Q: The target is a polymerase nucleotidyl transferase domain-containing protein from Candidatus Peregrinibacteria, possibly one domain of it, and the binder is a nanobody. Both are numbered sequentially along the chain shown.
Target sequence: MSGMTLTKRNGIKIAREFKLAVSGAGLPVIGVYLFGSLAKGKVHRWSDVDIAVVYRPFGADRLSESRIIRKRRNRFDVPMDIVCLRAEDMKNDWLGIAREVKQNGIAV
Starting nanobody: QVQLQESGGGLVQAGGSLRLSCAASGNTSSLYLMGWYRQAPGKEREFVAAIDTDGDAIYADSVKGRFTISRDNAKNTVYLQMNSLKPEDTAVYYCASNAPTYWGQGTQVTVSS

Folding the sequences together gives this model.
């Protein structure tokens, strides 16, 4: 079960591959970011790959849209946390996860 | 390189039902999300419903409980069952894929009062 060591470099590669998966499915993605501990270069035994997907709304409620986007994770065999942010959320200074992604995220 | 062909539109009385179909052809292996949009005269095109390859469906609030989207992956076809139709459902209904990359030419649905 110990096939992969999660690092900043591996996290960037995984986030880039996830971007290809969501874009290839035709989902309205504006950007994909690695964030969290891997983006900061902090490797922990329990780290997930934290990925933010910034997207344009496509007409449903947020939970339904997020569910559709997050399902592309099913093609990956590493632990991933997918956060879905509408483009408007990135302009909301009171939304802590959007600030974290803007300040510390790595665009892929 | 994907074509979408709608069928099933027509004239129906309020309270009635209609079933739309959309067949996809061409390089369909990339069609994850398929669905329907509609455009009434003088209005912008609006989302109606979509369904992914696993059968997870999402709906606009205005049609929840009245419309049902379904999909046959083997036939690359999506269906929209429209029940309890209202005059405000009158529109050209477009099949679309993803969000959206491909569009059909549209099928007219007219609901008379």
């Amino acid at each position: 079960m110990s096939g992969m060591t999660l690092t900043k470099r591996n996290g960037i590669k995984i986030a880039r591959e996830f971007k290809l998966a969501v874009s290839g499915a035709g989902l309205p993605v504006i950007g994909v970011y690695l964030f969290g501990s891997l983006a900061k270069g902090k490797v922990h035994r329990w780290s997930d790959v934290d990925i933010a997907v910034v997207y344009r709304p496509f007409g449903a409620d947020r939970l339904s849209e997020s569910r559709i986007i997050r399902k592309r994770r099913n093609r990956f065999d590493v632990p991933m946390d997918i956060v879905c942010l509408r483009a408007e959320d990135m302009k909301n200074d009171w939304l802590g996860i959007a600030r974290e992604v803007k300040q510390n995220g790595i665009a892929v | 390189q994907v074509q979408l062909q709608e069928s099933g539109g027509g004239l129906v009385q309020a309270g009635g039902s209609l079933r739309l179909s959309c067949a996809a052809s061409g390089n369909t292996s990339s069609l994850y999300l398929m669905g329907w949009y509609r455009q009434a005269p003088g209005k912008e095109r609006e989302f109606v419903a979509a369904i992914d390859t696993d059968g997870d469906a999402i709906y606009a609030d205005s049609v929840k409980g009245r419309f049902t989207i379904s999909r046959d992956n083997a036939k690359n076809t999506v269906y929209l069952q429209m029940n309890s139709l209202k005059p405000e459902d009158t529109a050209v209904y477009y099949c679309a894929s993803n969000a959206p990359t491909y569009w059909g030419q549209g099928t007219q649905v007219t609901v008379s009062s």
Where does the nanobody sit?

A: It sits where helices meet loops. The target's helices supply G24, A25, S64, I68 and the basic K71, R72 and R75; its loops supply G26, L27, P28, F58, G59, A60 and D61. So the surface is part greasy, part positively charged. In the starting model, binder Y32 and L33 (CDR1) cover greasy residues, D52, D54 and D56 (CDR2) face K71, I58 (CDR2) rests on F58, A60 and S64, and N98 and A99 (CDR3) meet the loop at G26. Structures and binding outcomes here are all computed estimates; no experiment has tested them.

Q: Trial 1 puts S30D, D52V, A57G and N98R into the starting design. Does this set impair binding to the target?

A: Yes, binding is predicted to be badly impaired, and the starting design stays as the working design. D52 had paired with K71 and touched I68, N98 sat against G26, and S30 and A57 were at the fringe. The model finds no reliable placement for the variant. One likely factor is charge: D52V removes a negative group facing K71, and N98R adds a positive one near a basic surface. The four mutations can't be separated.

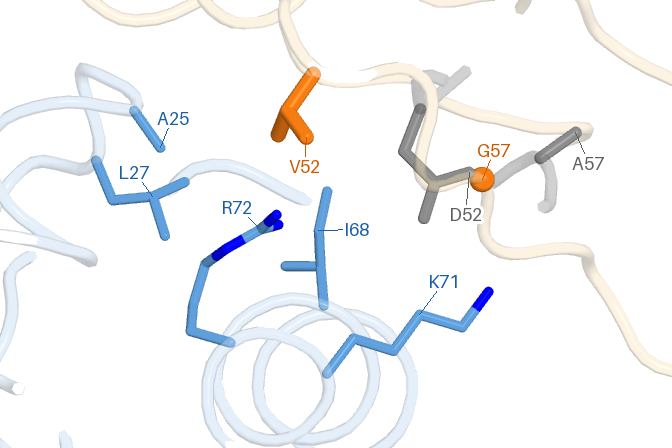
Close-up of D52V and A57G near target residues A25, L27, I68, K71 and R72, with old side chains gray, new ones orange and the target's residues blue. The close-ups each come from a single predicted structure, whose polar contacts are dashed; some don't hold up in repeat predictions, and the text doesn't count them.

Q: Trial 2 makes D52T alone. In terms of binding, is it an improvement or a regression over the working design?

A: A regression, by prediction, so D52 stays. This CDR2 aspartate forms a salt bridge with K71 and lies against I68. Threonine is uncharged and can't replace that salt bridge, which probably matters in this pose. The variant's own placement is too uncertain to read new contacts from.

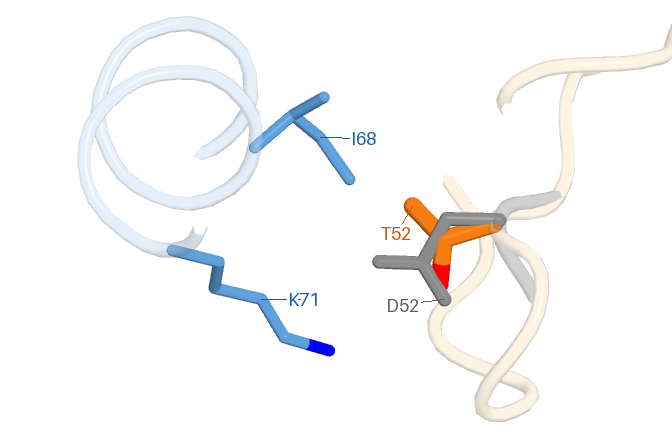
Close-up of D52T beside target residues I68 and K71, with the variant laid onto the earlier design's pose.

Q: Trial 3 pairs S30A with L33P, both in CDR1. Quick sanity check: gain, loss, or wash?

A: Loss, and a large one in the predictions; neither mutation is kept. L33 had nestled against F58 and I68, while S30 only grazed G24 and A25. No trustworthy pose emerges for the pair. Proline's rigid ring may disturb the loop that presents position 33, though the trial doesn't isolate it.

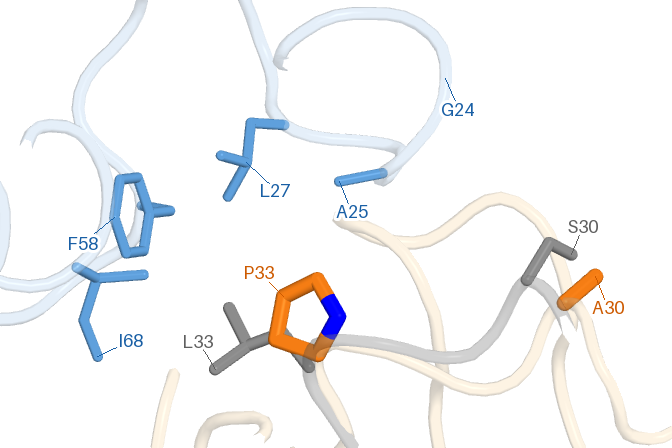
Close-up of L33P and S30A near target residues G24, A25, L27, F58 and I68, with the variant laid onto the earlier design's pose.

Q: Trial 4 combines I58L in CDR2 with A99P in CDR3. Does the pair impair binding?

A: Yes, the predicted impairment is severe, and the working design is unchanged. I58 had covered F58, A60 and S64; A99 had touched P28 and F58 and shared a backbone-to-backbone hydrogen bond with G26. The model can't place the variant dependably. I58L is a mild swap between greasy side chains, so the rigid proline is the likelier problem, but that is an inference.

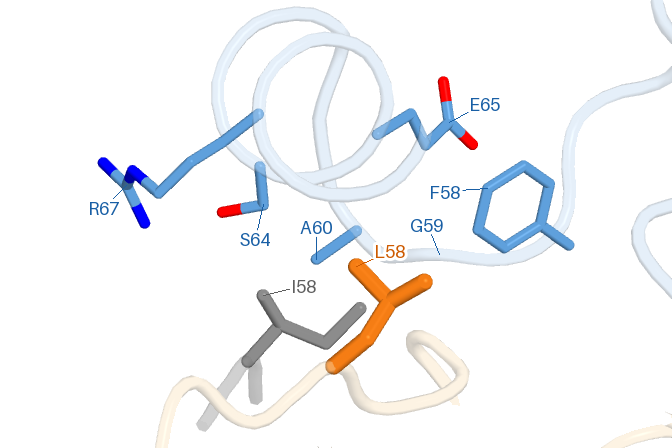
Close-up of I58L beside target residues F58, G59, A60, S64, E65 and R67.

Q: Trial 5 tries L31H in CDR1 with A99V in CDR3. Is the variant an improvement or a regression over the working design?

A: An improvement, by prediction, and both mutations carry forward. Position 31 has no lasting target contact before or after. V99 keeps its touch on F58 but gives up the backbone hydrogen bond with G26 and the contact with P28. Elsewhere, Y32 gains a hydrogen bond to R72, P100 moves against P28, and D52 leaves I68. Valine's larger greasy side chain may suit F58, but the pair shares the credit.

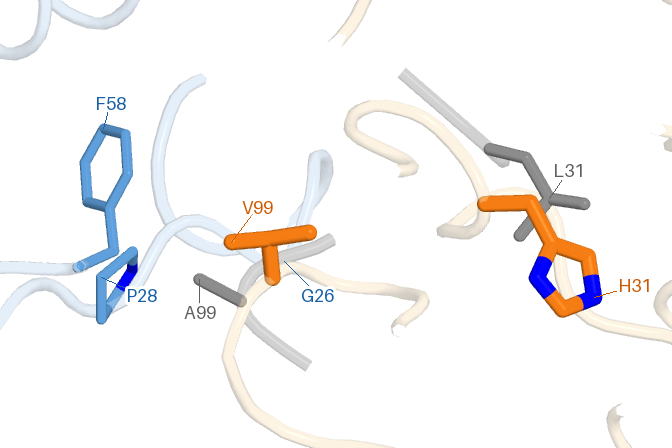
Close-up of A99V and L31H near target residues G26, P28 and F58.

Q: Trial 6 adds S30Y, Y32K, D52T and D54Q. Gain, loss, or wash?

A: Gain, the model predicts, so all four join the working design. The binder shifts on the target. Y32 had covered A25 and L27 and bonded to R72; K32 merely brushes G26. T52 replaces a salt bridge with K71 by contacts with A25 and I68. Q54 also leaves K71, now touching A25 and hydrogen-bonding to the backbone of G24, as T53 does too. L33 gains L27 and a backbone-to-backbone hydrogen bond with G26 but leaves I68, and P100 leaves P28. Y30 has no steady contact. D52T lost when tried alone, so its value probably depends on the pose.

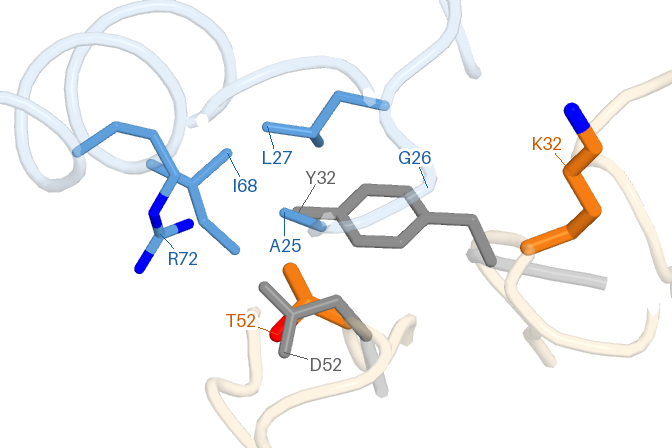
Close-up of Y32K and D52T near target residues A25, G26, L27, I68 and R72, with the old binder laid onto the new pose.

Q: Trial 7 makes L33I and T52D together. Does that impair binding?

A: Yes, binding is predicted to weaken, and L33 and T52 stay. I33 keeps the backbone hydrogen bond with G26 and the contact with F58 but loses L27. D52 still touches A25 and I68 and even gains a salt bridge with R72. Meanwhile, Y37 loses its hydrogen bond to the backbone of F58. The new salt bridge evidently doesn't make up for the rest, and the trial can't say which mutation costs more.

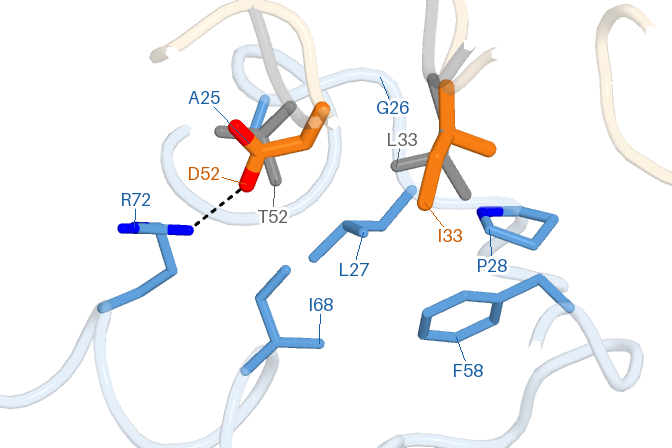
Close-up of L33I and T52D near target residues A25, G26, L27, P28, F58, I68 and R72.

Q: Trial 8 is T53A, in CDR2. Improvement or regression?

A: Neither; it is predicted to perform about on par, and T53 is retained. T53 hydrogen-bonds to the backbone of G24, shares a backbone-to-backbone bond with A25 and rests on A25. A53 only skims A25. L33 also loses its backbone bond with G26 and its contact with F58, though it now touches G26, as K32 does, and I58 reaches A60. These gains may offset the losses.

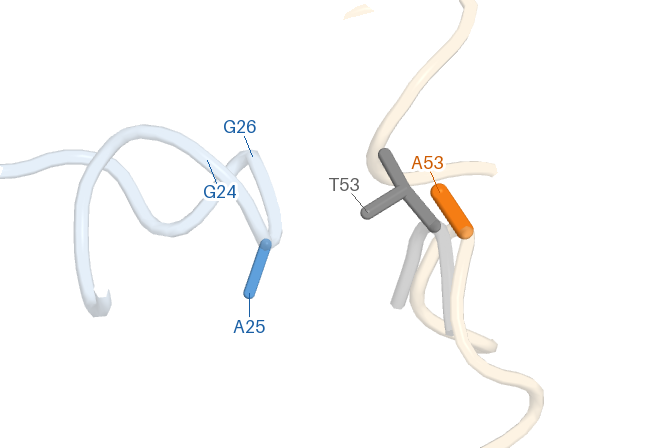
Close-up of T53A beside target residues G24, A25 and G26.

Q: Trial 9 is Q54D, in CDR2. Gain, loss, or wash?

A: Gain, by prediction, and D54 enters the working design. Q54 had hydrogen-bonded to the backbone of G24 and touched A25. D54 trades both for a salt bridge with R72. A negative side chain facing a positive one is a natural match, and since this is a single mutation, the predicted benefit belongs to it.

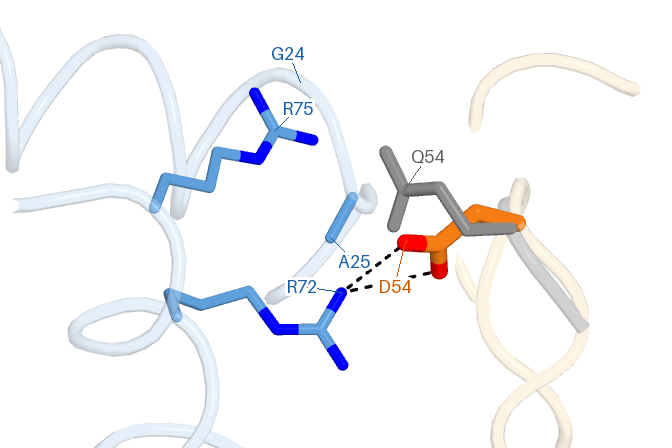
Close-up of Q54D near target residues G24, A25, R72 and R75.

Q: Trial 10 is K32I, in CDR1. Does it impair binding?

A: Yes, binding is predicted to be impaired, so K32 remains. Yet lysine and isoleucine both just graze G26. The one other listed change is that I58 loses contact with S64. The contacts explain little of this result.

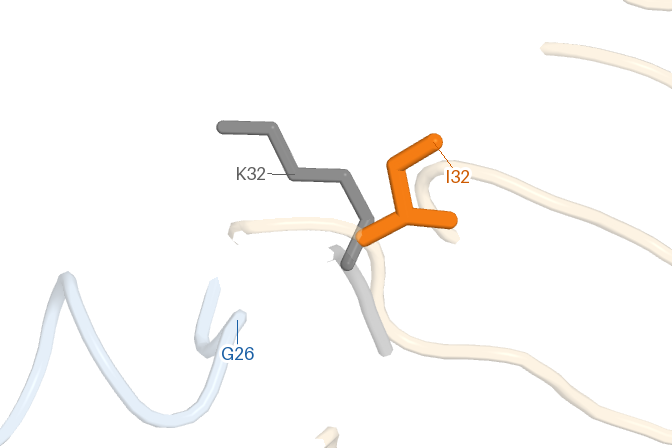
Close-up of K32I beside target residue G26.

Q: Trial 11 is D54T. Is it an improvement or a regression over the working design?

A: A regression, the predictions say, and D54 stays. Its salt bridge with R72 disappears, leaving T54 with glancing touches on A25, R72 and R75. P100 gains contact with F58, which evidently doesn't compensate. Losing the negative charge is the likely reason.

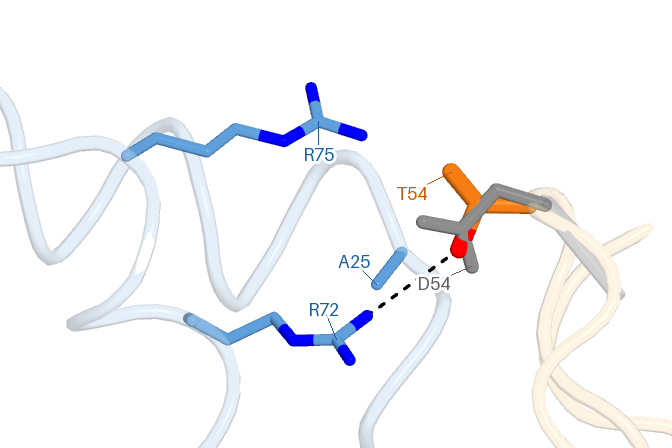
Close-up of D54T near target residues A25, R72 and R75.

Q: Trial 12 joins K32S, T53M, D54K and D56E. Gain, loss, or wash?

A: Loss, with a large predicted drop; none of the four is kept. D54 and D56 both hold salt bridges with R72, and D56 also pairs with K71 and touches I68. T53 bonds to G24 and A25, while K32 stays marginal. The variant has no dependable pose. D54K would put a positive charge near R72, a probable source of repulsion, though the trial doesn't isolate it.

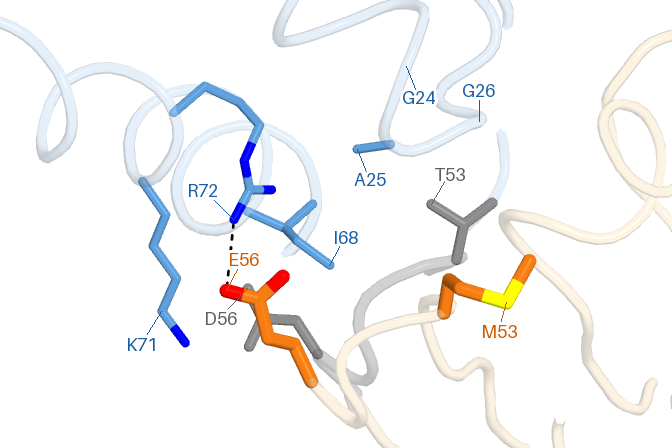
Close-up of D56E and T53M near target residues G24, A25, G26, I68, K71 and R72.

Q: Trial 13 combines K32Q, T52K, D54T and V99P. Does this set impair binding?

A: Yes, severely, according to the prediction, and the working design stands. T52 had rested on A25, L27 and I68, D54 had paired with R72, and K32 and V99 had made only light contact. No credible placement is found. Together, T52K and D54T make CDR2 more positive opposite a basic surface, which may contribute; V99P may add its own strain.

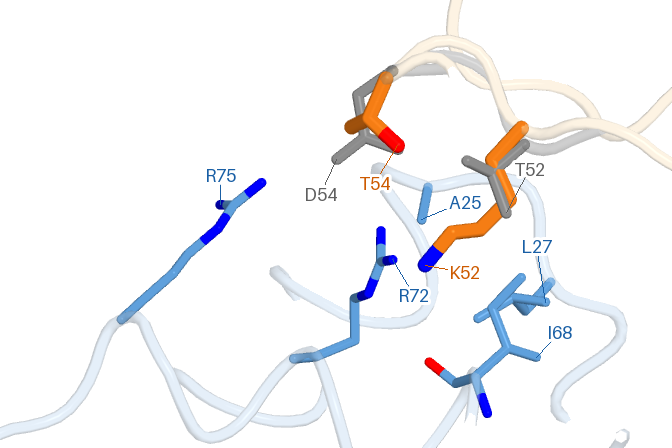
Close-up of T52K and D54T near target residues A25, L27, I68, R72 and R75, with the variant laid onto the earlier design's pose.

Q: Trial 14 pairs L33I with D54Q. Improvement or regression?

A: A regression, and a large one by prediction; both original residues stay. I33 keeps its backbone bond with G26 and its contact with F58, and also touches G26. Q54 exchanges the salt bridge with R72 for contact with A25, and T52 leaves L27. The lost charge pairing is a likely part of the cost, but the share due to I33 is unclear.

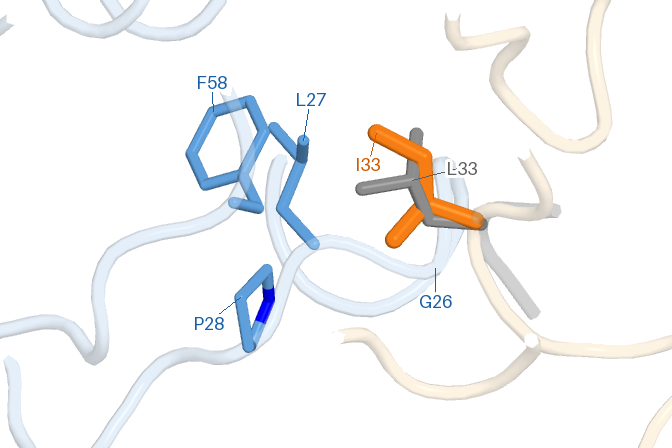
Close-up of L33I beside target residues G26, L27, P28 and F58.

Q: Trial 15 is T52S. Gain, loss, or wash?

A: Wash, the model predicts, and T52 is kept. Serine still touches A25 but loses L27 and I68, and T53 drops its hydrogen bond to the backbone of G24. Those losses would suggest a cost, so the contacts don't explain the even result.

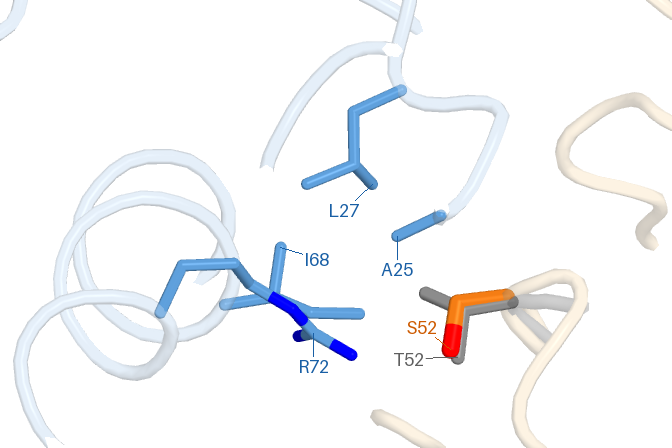
Close-up of T52S near target residues A25, L27, I68 and R72.

Q: Trial 16 is D56Q. Does it impair binding?

A: Yes, it is predicted to bind less well, so D56 stays. The aspartate has salt bridges with both K71 and R72 and touches I68 and K71. Glutamine keeps I68 and a hydrogen bond to R72, while T52 loses L27. Glutamine is polar but uncharged, which probably makes it a weaker partner for two basic residues.

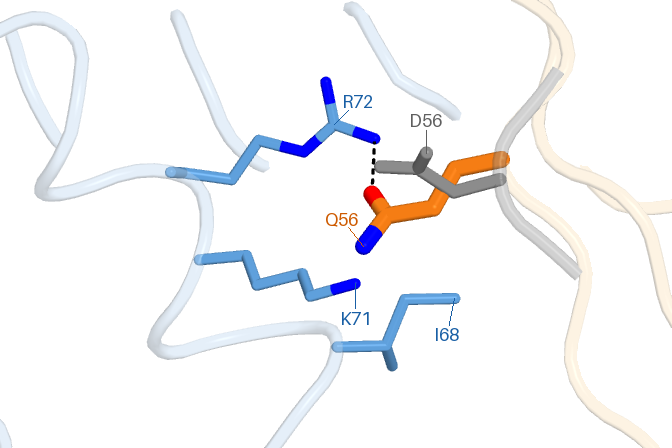
Close-up of D56Q near target residues I68, K71 and R72.

Q: Trial 17 brings in K32Y, L33F, T52Y and D56Y. Improvement or regression?

A: A regression, with a steep predicted decline; the working design is untouched. L33 had its backbone bond with G26 and its contact with F58, T52 its greasy contacts, and D56 its two salt bridges. The variant can't be placed with confidence. Four bulky aromatic residues may simply crowd this surface, and D56Y also removes a useful charge.

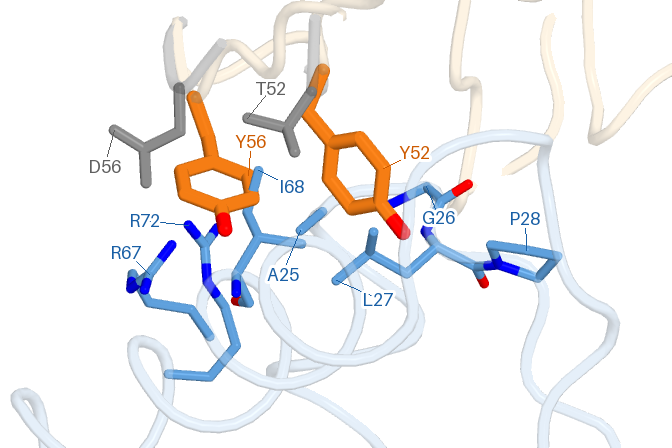
Close-up of T52Y and D56Y near target residues A25, G26, L27, P28, R67, I68 and R72, with the variant laid onto the earlier design's pose.

Q: Trial 18 is L33N. Gain, loss, or wash?

A: Loss, and a large one by prediction, so L33 remains. Asparagine only brushes G26 and F58, without leucine's backbone bond to G26 or its firm contact with F58. T52 also leaves A25. A polar side chain is probably a poor match for greasy F58.

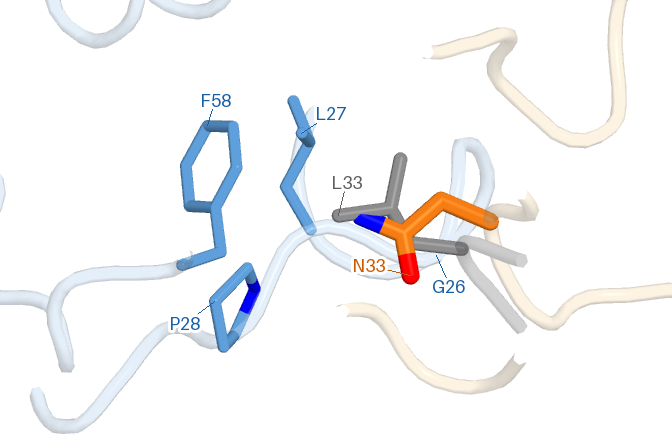
Close-up of L33N beside target residues G26, L27, P28 and F58.

Q: Trial 19 combines L33Y, D54T, D56W and I58H. Does it impair binding?

A: Yes, the predicted impairment is large, and none of the four is adopted. The binder takes a different pose. Y33 touches L27, P28 and F58 and hydrogen-bonds to the backbone of G26; W56 meets P28 and R56; H58 bonds to the backbone of S23 and touches G26. T54 has no steady contact. Many contacts form, but the salt bridges of D54 and D56 are gone, a likely part of the cost.

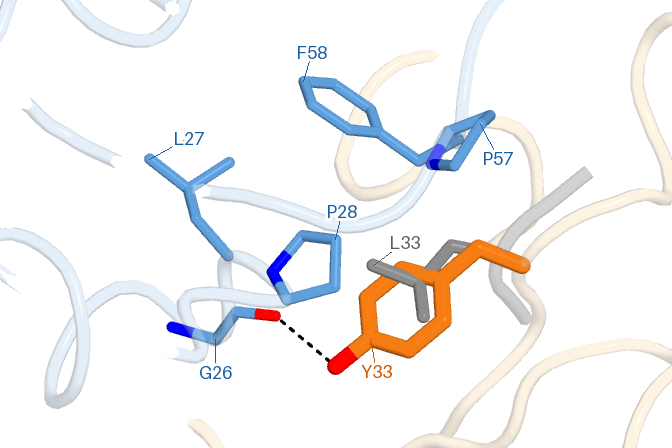
Close-up of L33Y near target residues G26, L27, P28, P57 and F58, with the old binder laid onto the new pose.

Q: Which design ends up best?

A: The one from trial 9, predicted to be far better than the start, with a confidently modeled interface. It carries S30Y, L31H, Y32K, D52T and A99V; position 54 went from D to Q and back to D.
Final design: QVQLQESGGGLVQAGGSLRLSCAASGNTSYHKLMGWYRQAPGKEREFVAAITTDGDAIYADSVKGRFTISRDNAKNTVYLQMNSLKPEDTAVYYCASNVPTYWGQGTQVTVSS

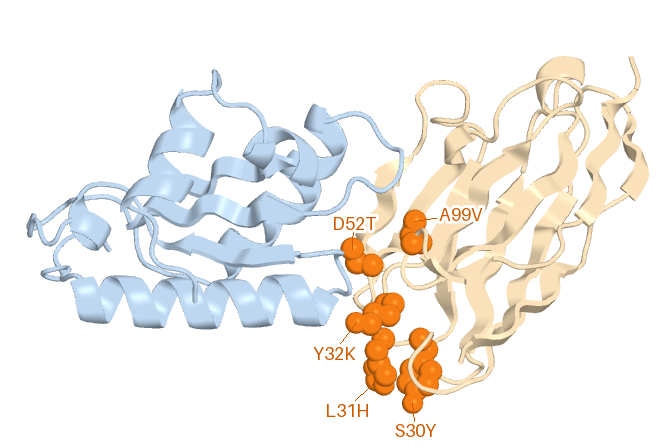
The whole final complex, with the target pale blue, the binder pale orange and the side chains that differ from the start shown as orange spheres.

Q: What does this target want from a binder?

A: The predictions favor negative charge toward the basic helix: D54 facing R72, and D56 facing K71 and R72. Single swaps to an uncharged residue lose at both positions. They also favor leucine at 33, against F58 and bonded through its backbone to G26. Asparagine there loses badly by itself; isoleucine, proline, phenylalanine and tyrosine appear only in losing combinations.

At 52, a small residue fits the shifted pose, with threonine and serine about equal. T53 bonds well, yet alanine does as well in the predictions. I58 covers F58, S64 and I68, and its replacements were tested only in losing groups. K32 beats isoleucine for reasons the contacts don't show, and V99 arrived together with H31. In the framework, F47 rests on G59 and A60, and Y37 bonds to the backbone of F58.

What to avoid: positive charge near K71 and R72, a polar residue at 33 and, more tentatively, proline at 33 or 99. One blemish remains: the binder's D61 lies close to the target's D61, and like charges repel.